# Editing an antibody Fv against a DUF4625 domain-containing protein

Target, from a Flavobacteriales bacterium: MKKIVIIAFVASMLTACVDTSDLPQIDNLTILNDSIQKAPGAVFQFTVDFSDDNGLSQYRVRVEDDFPNARTQDAPWYFVEGYEINGLSVSESQVIELPYPDLEQGRYRLDVIVQDIDLGESSESQHFFIYE

Starting heavy (HC) and light (LC) variable domains, each numbered sequentially: VH: EVQLVESGGGLVQPGGSLRLSCAASGFVFRKHAMHWVRQAPGKGLEWVASIKVYNGDTSYADSVKGRFTISADTSKNTAYLQMNSLRAEDTAVYYCARFLKIFLPGDDQGFYWGQGTLVTVSS VL: DIQMTQSPSSLSASVGDRVTITCRASQSISVDLAWYQQKPGKAPKLLIYSAENLASGVPSRFSGSRSGTDFTLTISSLQPEDFATYYCQQYDSEPYTFGQGTKVEIK

Modelled complex:
Amino acid sequence: MKKIVIIAFVASMLTACVDTSDLPQIDNLTILNDSIQKAPGAVFQFTVDFSDDNGLSQYRVRVEDDFPNARTQDAPWYFVEGYEINGLSVSESQVIELPYPDLEQGRYRLDVIVQDIDLGESSESQHFFIYE
Amino acid sequence: EVQLVESGGGLVQPGGSLRLSCAASGFVFRKHAMHWVRQAPGKGLEWVASIKVYNGDTSYADSVKGRFTISADTSKNTAYLQMNSLRAEDTAVYYCARFLKIFLPGDDQGFYWGQGTLVTVSS
Amino acid sequence: DIQMTQSPSSLSASVGDRVTITCRASQSISVDLAWYQQKPGKAPKLLIYSAENLASGVPSRFSGSRSGTDFTLTISSLQPEDFATYYCQQYDSEPYTFGQGTKVEIK
């Protein structure tokens, strides 16, 4: 396999594969504490890195329950927020206050969705847990 | 500004083949997924197939697997639906569409449909 | 595959009535639910995206809501031009399935 620094108009005999996805990239999505004790003032925190060859425009954060056998439709937490971002590379950090005391213990899912200036989309998900 | 224009519909006999085209403009085609949705006369909407243009991944409804093939040509900004072994129940208006996951207020530009092209499978 | 169970299949109502149409997803789809209006001979028209967001140019008498996997389209005061068939569509995961539709007839 050959390495190519610039791919556009290079001679046909060369090729090196670099991940040059046209879609924005999500890297290092990290939940700081993935087992959170339910308490007044408790927070959910994560960090994430985004990059794109053409430019980033926004990302969205979704958090909701992911209980295997959900029993209560009105008890689970639901959080959705969007954020503007710019440039070719950005690091983001979020601190989200838990909705105490109306929060059920259990498994939750974090979804992060990023868009670039051409409306290309990528997403990544991770789980975390909330305990009494 | 975003336009999706279907073509290639018509009358075909059972067991025949037909190729539909969806010409796209007004967005960066190679970064998106394109979808086909059909509607039989007097019936509801049925998702048929998709292609992620950026990586070539395809997906099909069970009703068409093995008979239909979706493809894309980025040099022409066009998606295709090759329909083989056509049956009477494939008679429908076929729409191409682009769907994005939009979940915040103020941006509904992710949902576009073409005008549709009629496919009639009849002996 | 995610099944979308839409109800009712049809209804008749008078101008000015409040109309409610529901869809239930067979599993979580987050907020990735769209509502469409379709009139005979036309492509579907987007009414609601992300479960609750009104599409551009859609009258404010239309609204969407979500409770878990149950989704609702409401028309607060039915107008004569609202005679149509309505569909929900999930777009969380492929296949992006539709409800079977609800035909709304004006008395």
């Amino acid at each position: 396999m050959k390495k190519i620094v610039i791919i556009a108009f290079v001679a046909s005999m060369l090729t090196a594969c670099v991940d040059t996805s046209d879609l924005p990239q999500i890297d290092n999505l990290t939940i700081l504490n993935d087992s959170i004790q339910k308490a007044p003032g408790a927070v959910f925190q994560f960090t994430v890195d985004f990059s794109d060859d053409n430019g980033l425009s926004q990302y969205r954060v979704r958090v909701e329950d992911d209980f295997p056998n959900a029993r209560t439709q009105d008890a689970p937490w639901y959080f959705v927020e969007g954020y503007e971002i710019n440039g070719l590379s950005v690091s983001e950090s979020q601190v989200i206050e838990l909705p105490y005391p109306d929060l059920e213990q259990g498994r939750y899912r974090l979804d992060v969705i990023v868009q670039d200036i051409d409306l290309g989309e990528s997403s990544e998900s991770q789980h975390f847990f909330i305990y009494e | 500004e975003v336009q999706l224009v279907e073509s290639g519909g018509g009358l075909v006999q059972p067991g025949g083949s037909l190729r539909l085209s969806c010409a796209a403009s007004g967005f960066v085609f190679r970064k998106h997924a394109m979808h086909w949705v059909r509607q039989a006369p007097g019936k509801g909407l049925e998702w048929v197939a998709s292609i992620k243009v950026y990586n070539g991944d395809t997906s099909y409804a069970d009703s068409v697997k093995g008979r239909f093939t979706i493809s894309a040509d980025t040099s022409k900004n066009t998606a295709y639906l090759q329909m083989n072994s056509l049956r009477a129940e494939d008679t429908a208006v076929y729409y191409c569409a682009r769907f994005l996951k939009i979940f915040l207020p103020g941006d509904d530009q992710g949902f576009y449909w073409g005008q549709g092209t009629l496919v009639t499978v009849s002996s | 595959d995610i099944q979308m169970t839409q109800s009712p299949s049809s209804l008749s109502a008078s101008v000015g009535d409040r109309v409610t149409i529901t869809c239930r997803a067979s599993q979580s789809i987050s907020v990735d639910l769209a509502w469409y209006q379709q009139k005979p001979g036309k492509a579907p028209k987007l009414l609601i995206y992300s479960a609750e967001n009104l599409a551009s140019g859609v009258p404010s008498r239309f609204s969407g809501s979500r409770s878990g996997t149950d989704f609702t389209l409401t028309i607060s005061s039915l107008q004569p031009e609202d005679f149509a068939t309505y569909y929900c569509q999930q777009y969380d995961s492929e296949p992006y399935t539709f409800g079977q539709g609800t035909k709304v007839e004006i008395k």

All structures and binding outcomes here were predicted by computation, and none was measured.

## HC K31T/L104E

Against the starting design, HC K31T/L104E was predicted to bind far more weakly. In CDR-H1, HC K31 had formed salt bridges with target D116 and D118, while HC L104 in CDR-H3 had rested against target G82. The mutant could not be placed reliably. Removing a positive charge from an acidic patch was a plausible cause, but neither edit was tested alone.

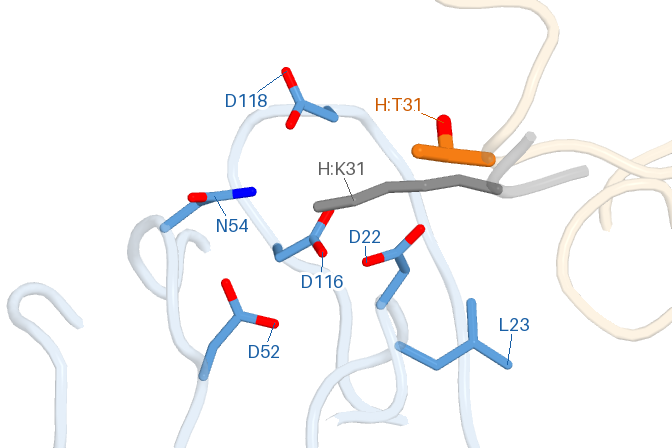
HC K31T, overlaid on the earlier pose near target D22, D116 and D118, with the old side chain gray, the new one orange and target residues blue. Here and below, any dashes link polar atoms that lie close in one sampled model; the description keeps to bonds found in a majority of the models.

## HC F103S

With HC F103S, predicted binding held steady, and the starting design remained the incumbent, or best so far. The CDR-H3 ring had lain against target R60 and I113; serine instead hydrogen-bonded to R60 through the backbone. The ring seemed dispensable.

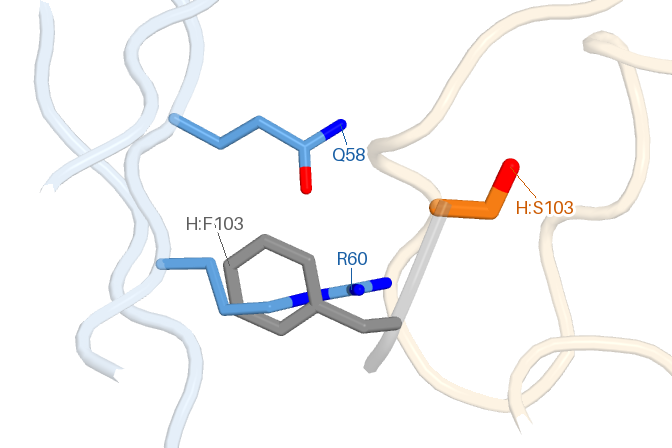
HC F103S near target Q58 and R60, with the old binder overlaid on the new pose.

## LC S30I

For this binder, LC S30I was neutral in the model and was not kept. The CDR-L1 serine had hydrogen-bonded to target R62, whereas isoleucine nestled against target R62, E64 and R109. Packing may have compensated for the lost bond.

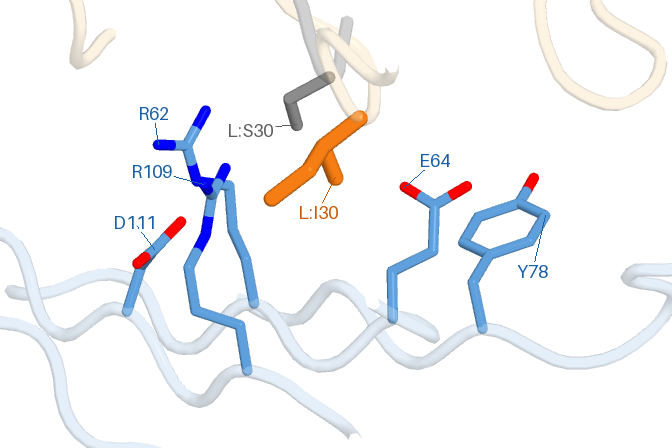
LC S30I beside target R62, E64 and R109.

## HC R30T/F103I

HC R30T/F103I appeared to leave predicted binding about the same, so the incumbent stayed. HC T30 gave up arginine's salt bridge to target D22 and only grazed S21. HC I103 merely brushed target Q58 and R60. Neither original side chain looked essential here.

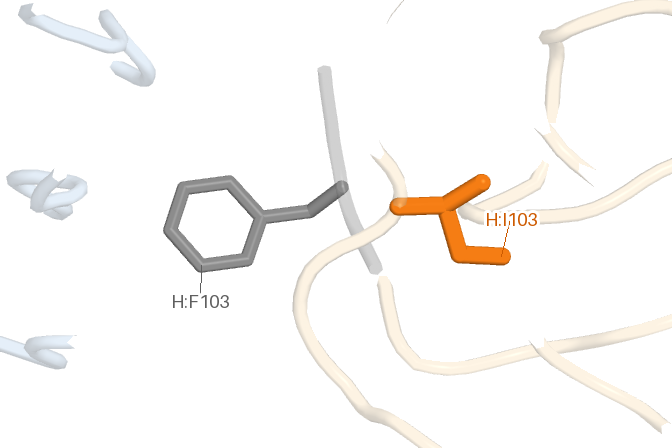
HC F103I, with the old binder overlaid on the new pose and no target residue close enough to draw.

## HC L104N

Predicted affinity after HC L104N stood above the incumbent's, and the edit was carried forward. Leucine's contact with target G82 gave way to a hydrogen bond with target Q58, while LC V31 lost its packing against target Y78. A small, neutral amide probably suited this polar strand surface better than a hydrocarbon.

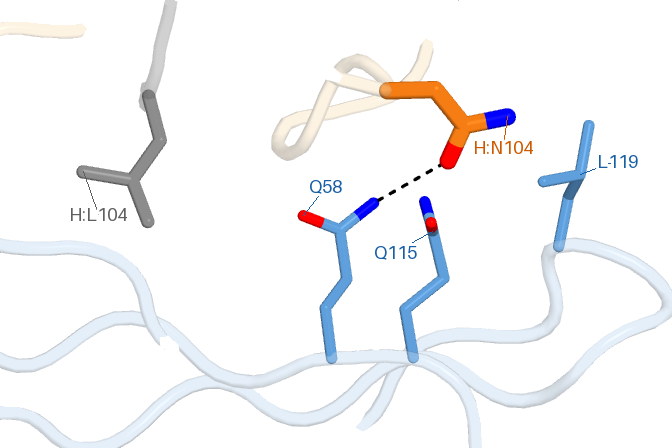
HC L104N near target Q58, Q115 and L119, with the old binder overlaid on the new pose.

## HC I102H/LC D32Q

The binder was changed by HC I102H/LC D32Q, with no net effect on modelled binding, and the pair was dropped. In CDR-H3, HC I102 had covered target Q58, R60 and I113–Q115; histidine retained only I113 as a packing partner. In CDR-L1, LC Q32 lost aspartate's salt bridges to target R60 and R62. The pose shifted, and new packing by HC F103 against target Q58–R60 may have offset these losses.

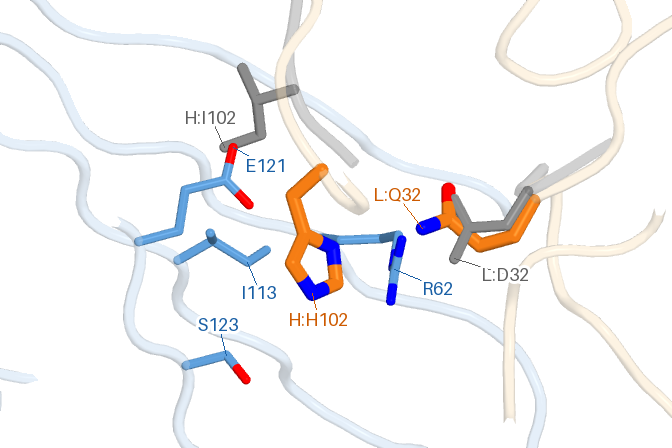
HC I102H/LC D32Q near target R62, I113 and E121, with the old binder overlaid on the new pose.

## LC D32Q/E52Y

Versus the incumbent, LC D32Q/E52Y was a far weaker binder in the prediction and was discarded. LC D32 had paired with target R60 and R62, while LC E52 in CDR-L2 had scarcely reached target Y78. No dependable pose emerged. Since LC D32Q had been tolerated alongside HC I102H, either the bulky tyrosine or the absence of that compensation could have been responsible.

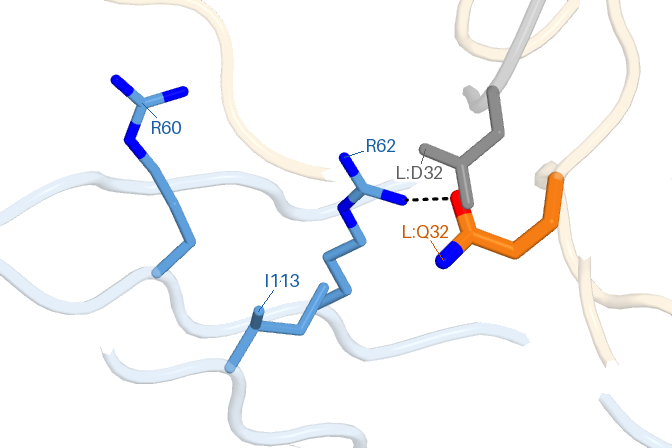
LC D32Q near target R60, R62 and I113.

## LC S28R

With LC S28R, computed binding improved, giving a new incumbent. The CDR-L1 serine had only skimmed target E64, but arginine formed salt bridges with both E64 and D65. Its reach and positive charge apparently outweighed the loss of a hydrogen bond between LC S30 and target E64.

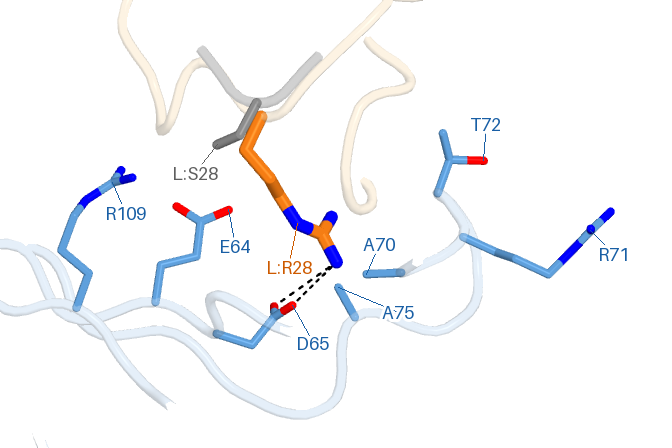
LC S28R among target E64, D65, R71 and R109.

## HC H32N

HC H32N hindered predicted binding and was not kept. The CDR-H1 histidine had hydrogen-bonded to the backbone of target D118 and leaned on L119. Asparagine made only glancing contact with either, suggesting that a smaller polar group could not replace the ring.

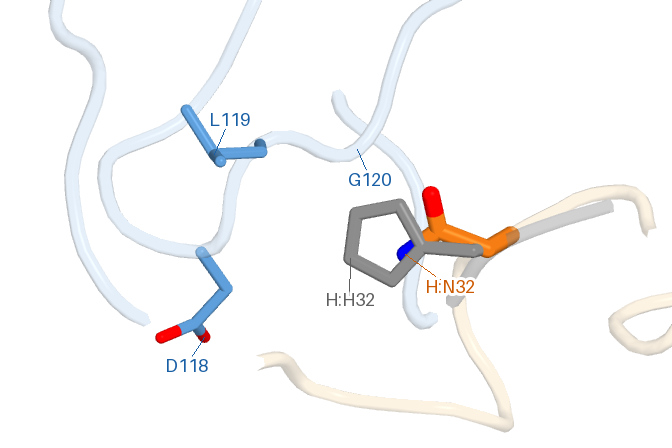
HC H32N beside target D118, L119 and G120.

## HC N55D/LC D92Y

HC N55D/LC D92Y appeared to boost binding in the model, and both edits were retained. HC position 55, in CDR-H2, had no persistent target contact before or after. In CDR-L3, LC D92 had hardly met target R62, whereas tyrosine hydrogen-bonded to target R109. HC K101 also gained packing against target I113. Tyrosine's longer reach offered an explanation, though the edits were not separated.

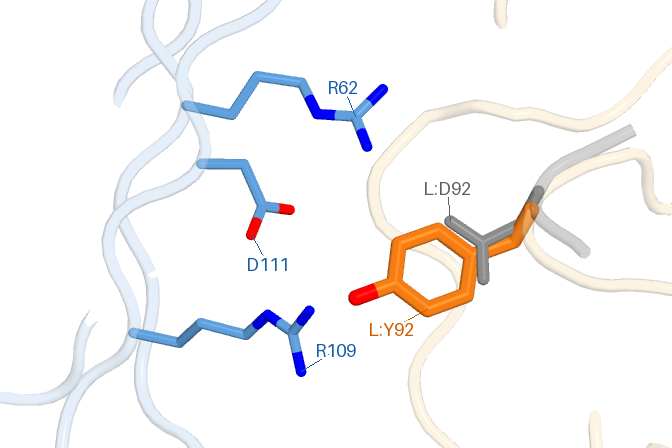
LC D92Y near target R62, R109 and D111.

## HC V53T/Y54F

Expected affinity after HC V53T/Y54F stood above the incumbent's, and this CDR-H2 pair was adopted. HC position 53 still lacked a lasting target contact, while the ring at HC 54 moved from target L23 to S21 and D22. HC K52 now lay against target L23, HC D55 hydrogen-bonded to target S21, and HC R30 gained a salt bridge to target D53. The loop seemed to settle better, but neither edit could be credited alone.

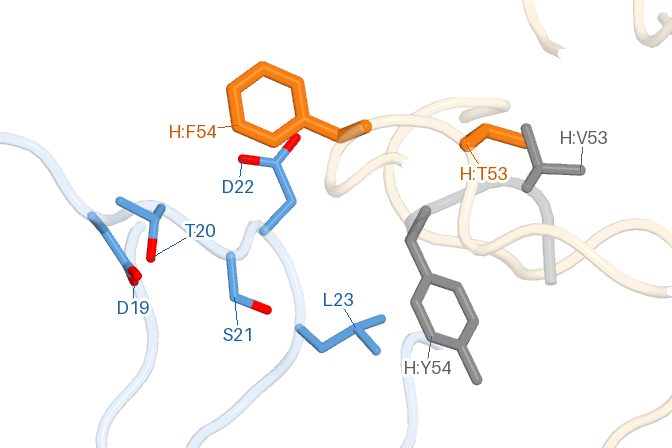
HC V53T/Y54F alongside target S21, D22 and L23.

## LC S30R

LC S30R brought a large impairment in predicted binding and was rejected. Serine's hydrogen bond and packing with target R62 were replaced by a salt bridge to E64, but the arginine also sat close to target R109. Like-charge repulsion probably contributed, and the new HC contacts with target S21, L23 and D53 were lost as well.

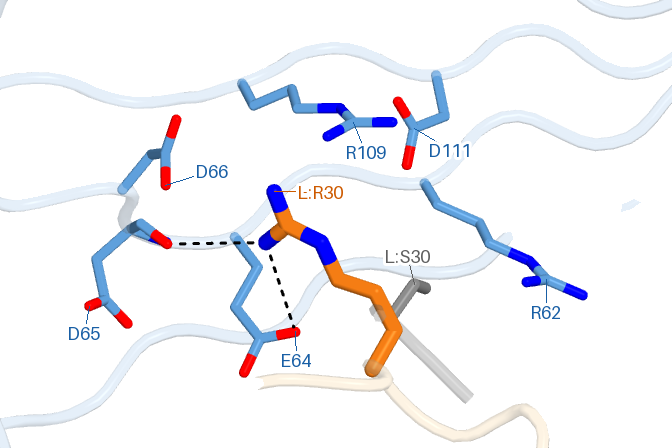
LC S30R near target R62, E64 and R109.

## HC K31N

Compared with the incumbent, HC K31N was computed to bind far more weakly and was set aside. Lysine had by now formed salt bridges with target D52, D53 and D116. Asparagine only touched target D22 and hydrogen-bonded to D118, and HC R30 and HC D55 lost contacts too. This single edit pointed to the lysine's charge and reach as an anchor, consistent with the HC K31T/L104E result.

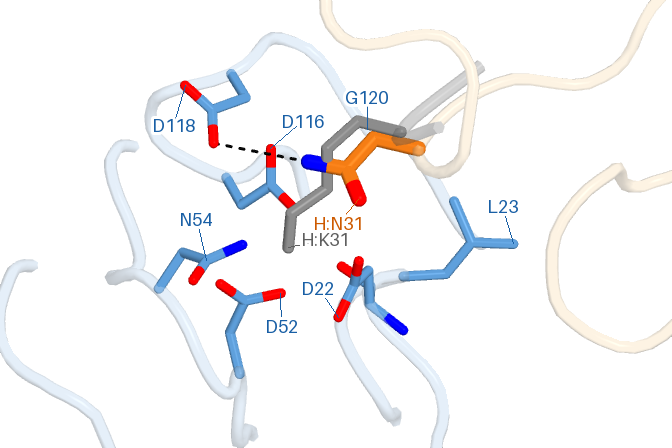
HC K31N among target D22, D52, D116 and D118.

## LC S30K

With LC S30K, modelled binding deteriorated sharply, and the incumbent stayed. Lysine lost serine's hydrogen bond to target R62, packed more widely and formed a salt bridge with target D111. Like arginine, however, it approached target R109, and the HC contacts of K52 and D55 disappeared. Since isoleucine had been tolerated in an earlier background, a long, positive side chain was the likely problem.

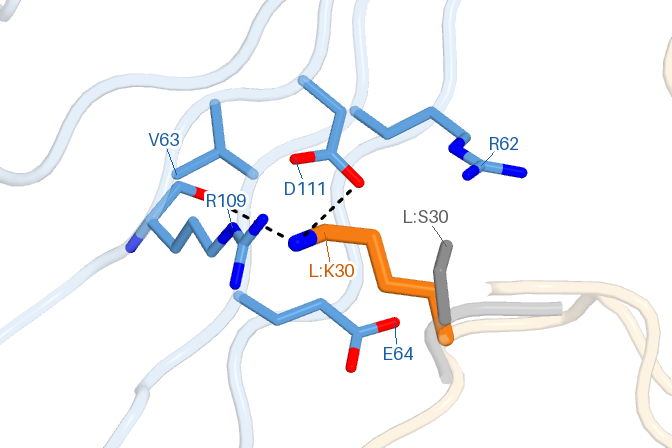
LC S30K near target R62, R109 and D111.

## The best design

The best design carried HC V53T/Y54F/N55D/L104N and LC S28R/D92Y. It had a confidently modelled interface and was predicted to bind far better than the start.

Final sequences: VH: EVQLVESGGGLVQPGGSLRLSCAASGFVFRKHAMHWVRQAPGKGLEWVASIKTFDGDTSYADSVKGRFTISADTSKNTAYLQMNSLRAEDTAVYYCARFLKIFNPGDDQGFYWGQGTLVTVSS VL: DIQMTQSPSSLSASVGDRVTITCRASQRISVDLAWYQQKPGKAPKLLIYSAENLASGVPSRFSGSRSGTDFTLTISSLQPEDFATYYCQQYYSEPYTFGQGTKVEIK

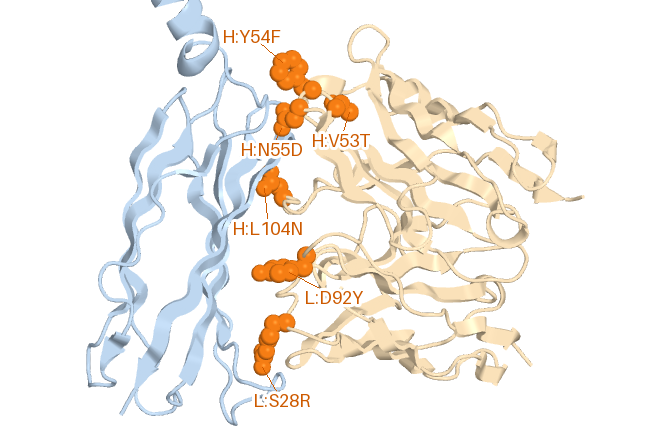
The final complex, with the target pale blue, the binder pale orange and side chains changed from the start as orange spheres.

## What this target wants

The predictions favored long, positive side chains facing acidic patches: lysine at HC 31 for target D52, D53 and D116, and arginine at LC 28 for target E64 and D65. They also favored histidine at HC 32 against target D118 and L119, and asparagine at HC 104 for target Q58 and R60.

With support only from paired edits, they favored LC Y92 reaching target R109, D111 and S125, and a CDR-H2 bearing HC T53, F54 and D55 beside target S21–L23. HC I102 and LC D32 also held the modelled interface, though neither was tested alone, while HC 103 tolerated smaller residues.

The predictions argued against shortening and neutralizing HC K31, removing the HC H32 ring, or combining LC D32Q with LC E52Y. At LC 30 they favored an uncharged residue: beside target R109, arginine and lysine each gained a salt bridge yet greatly weakened predicted binding.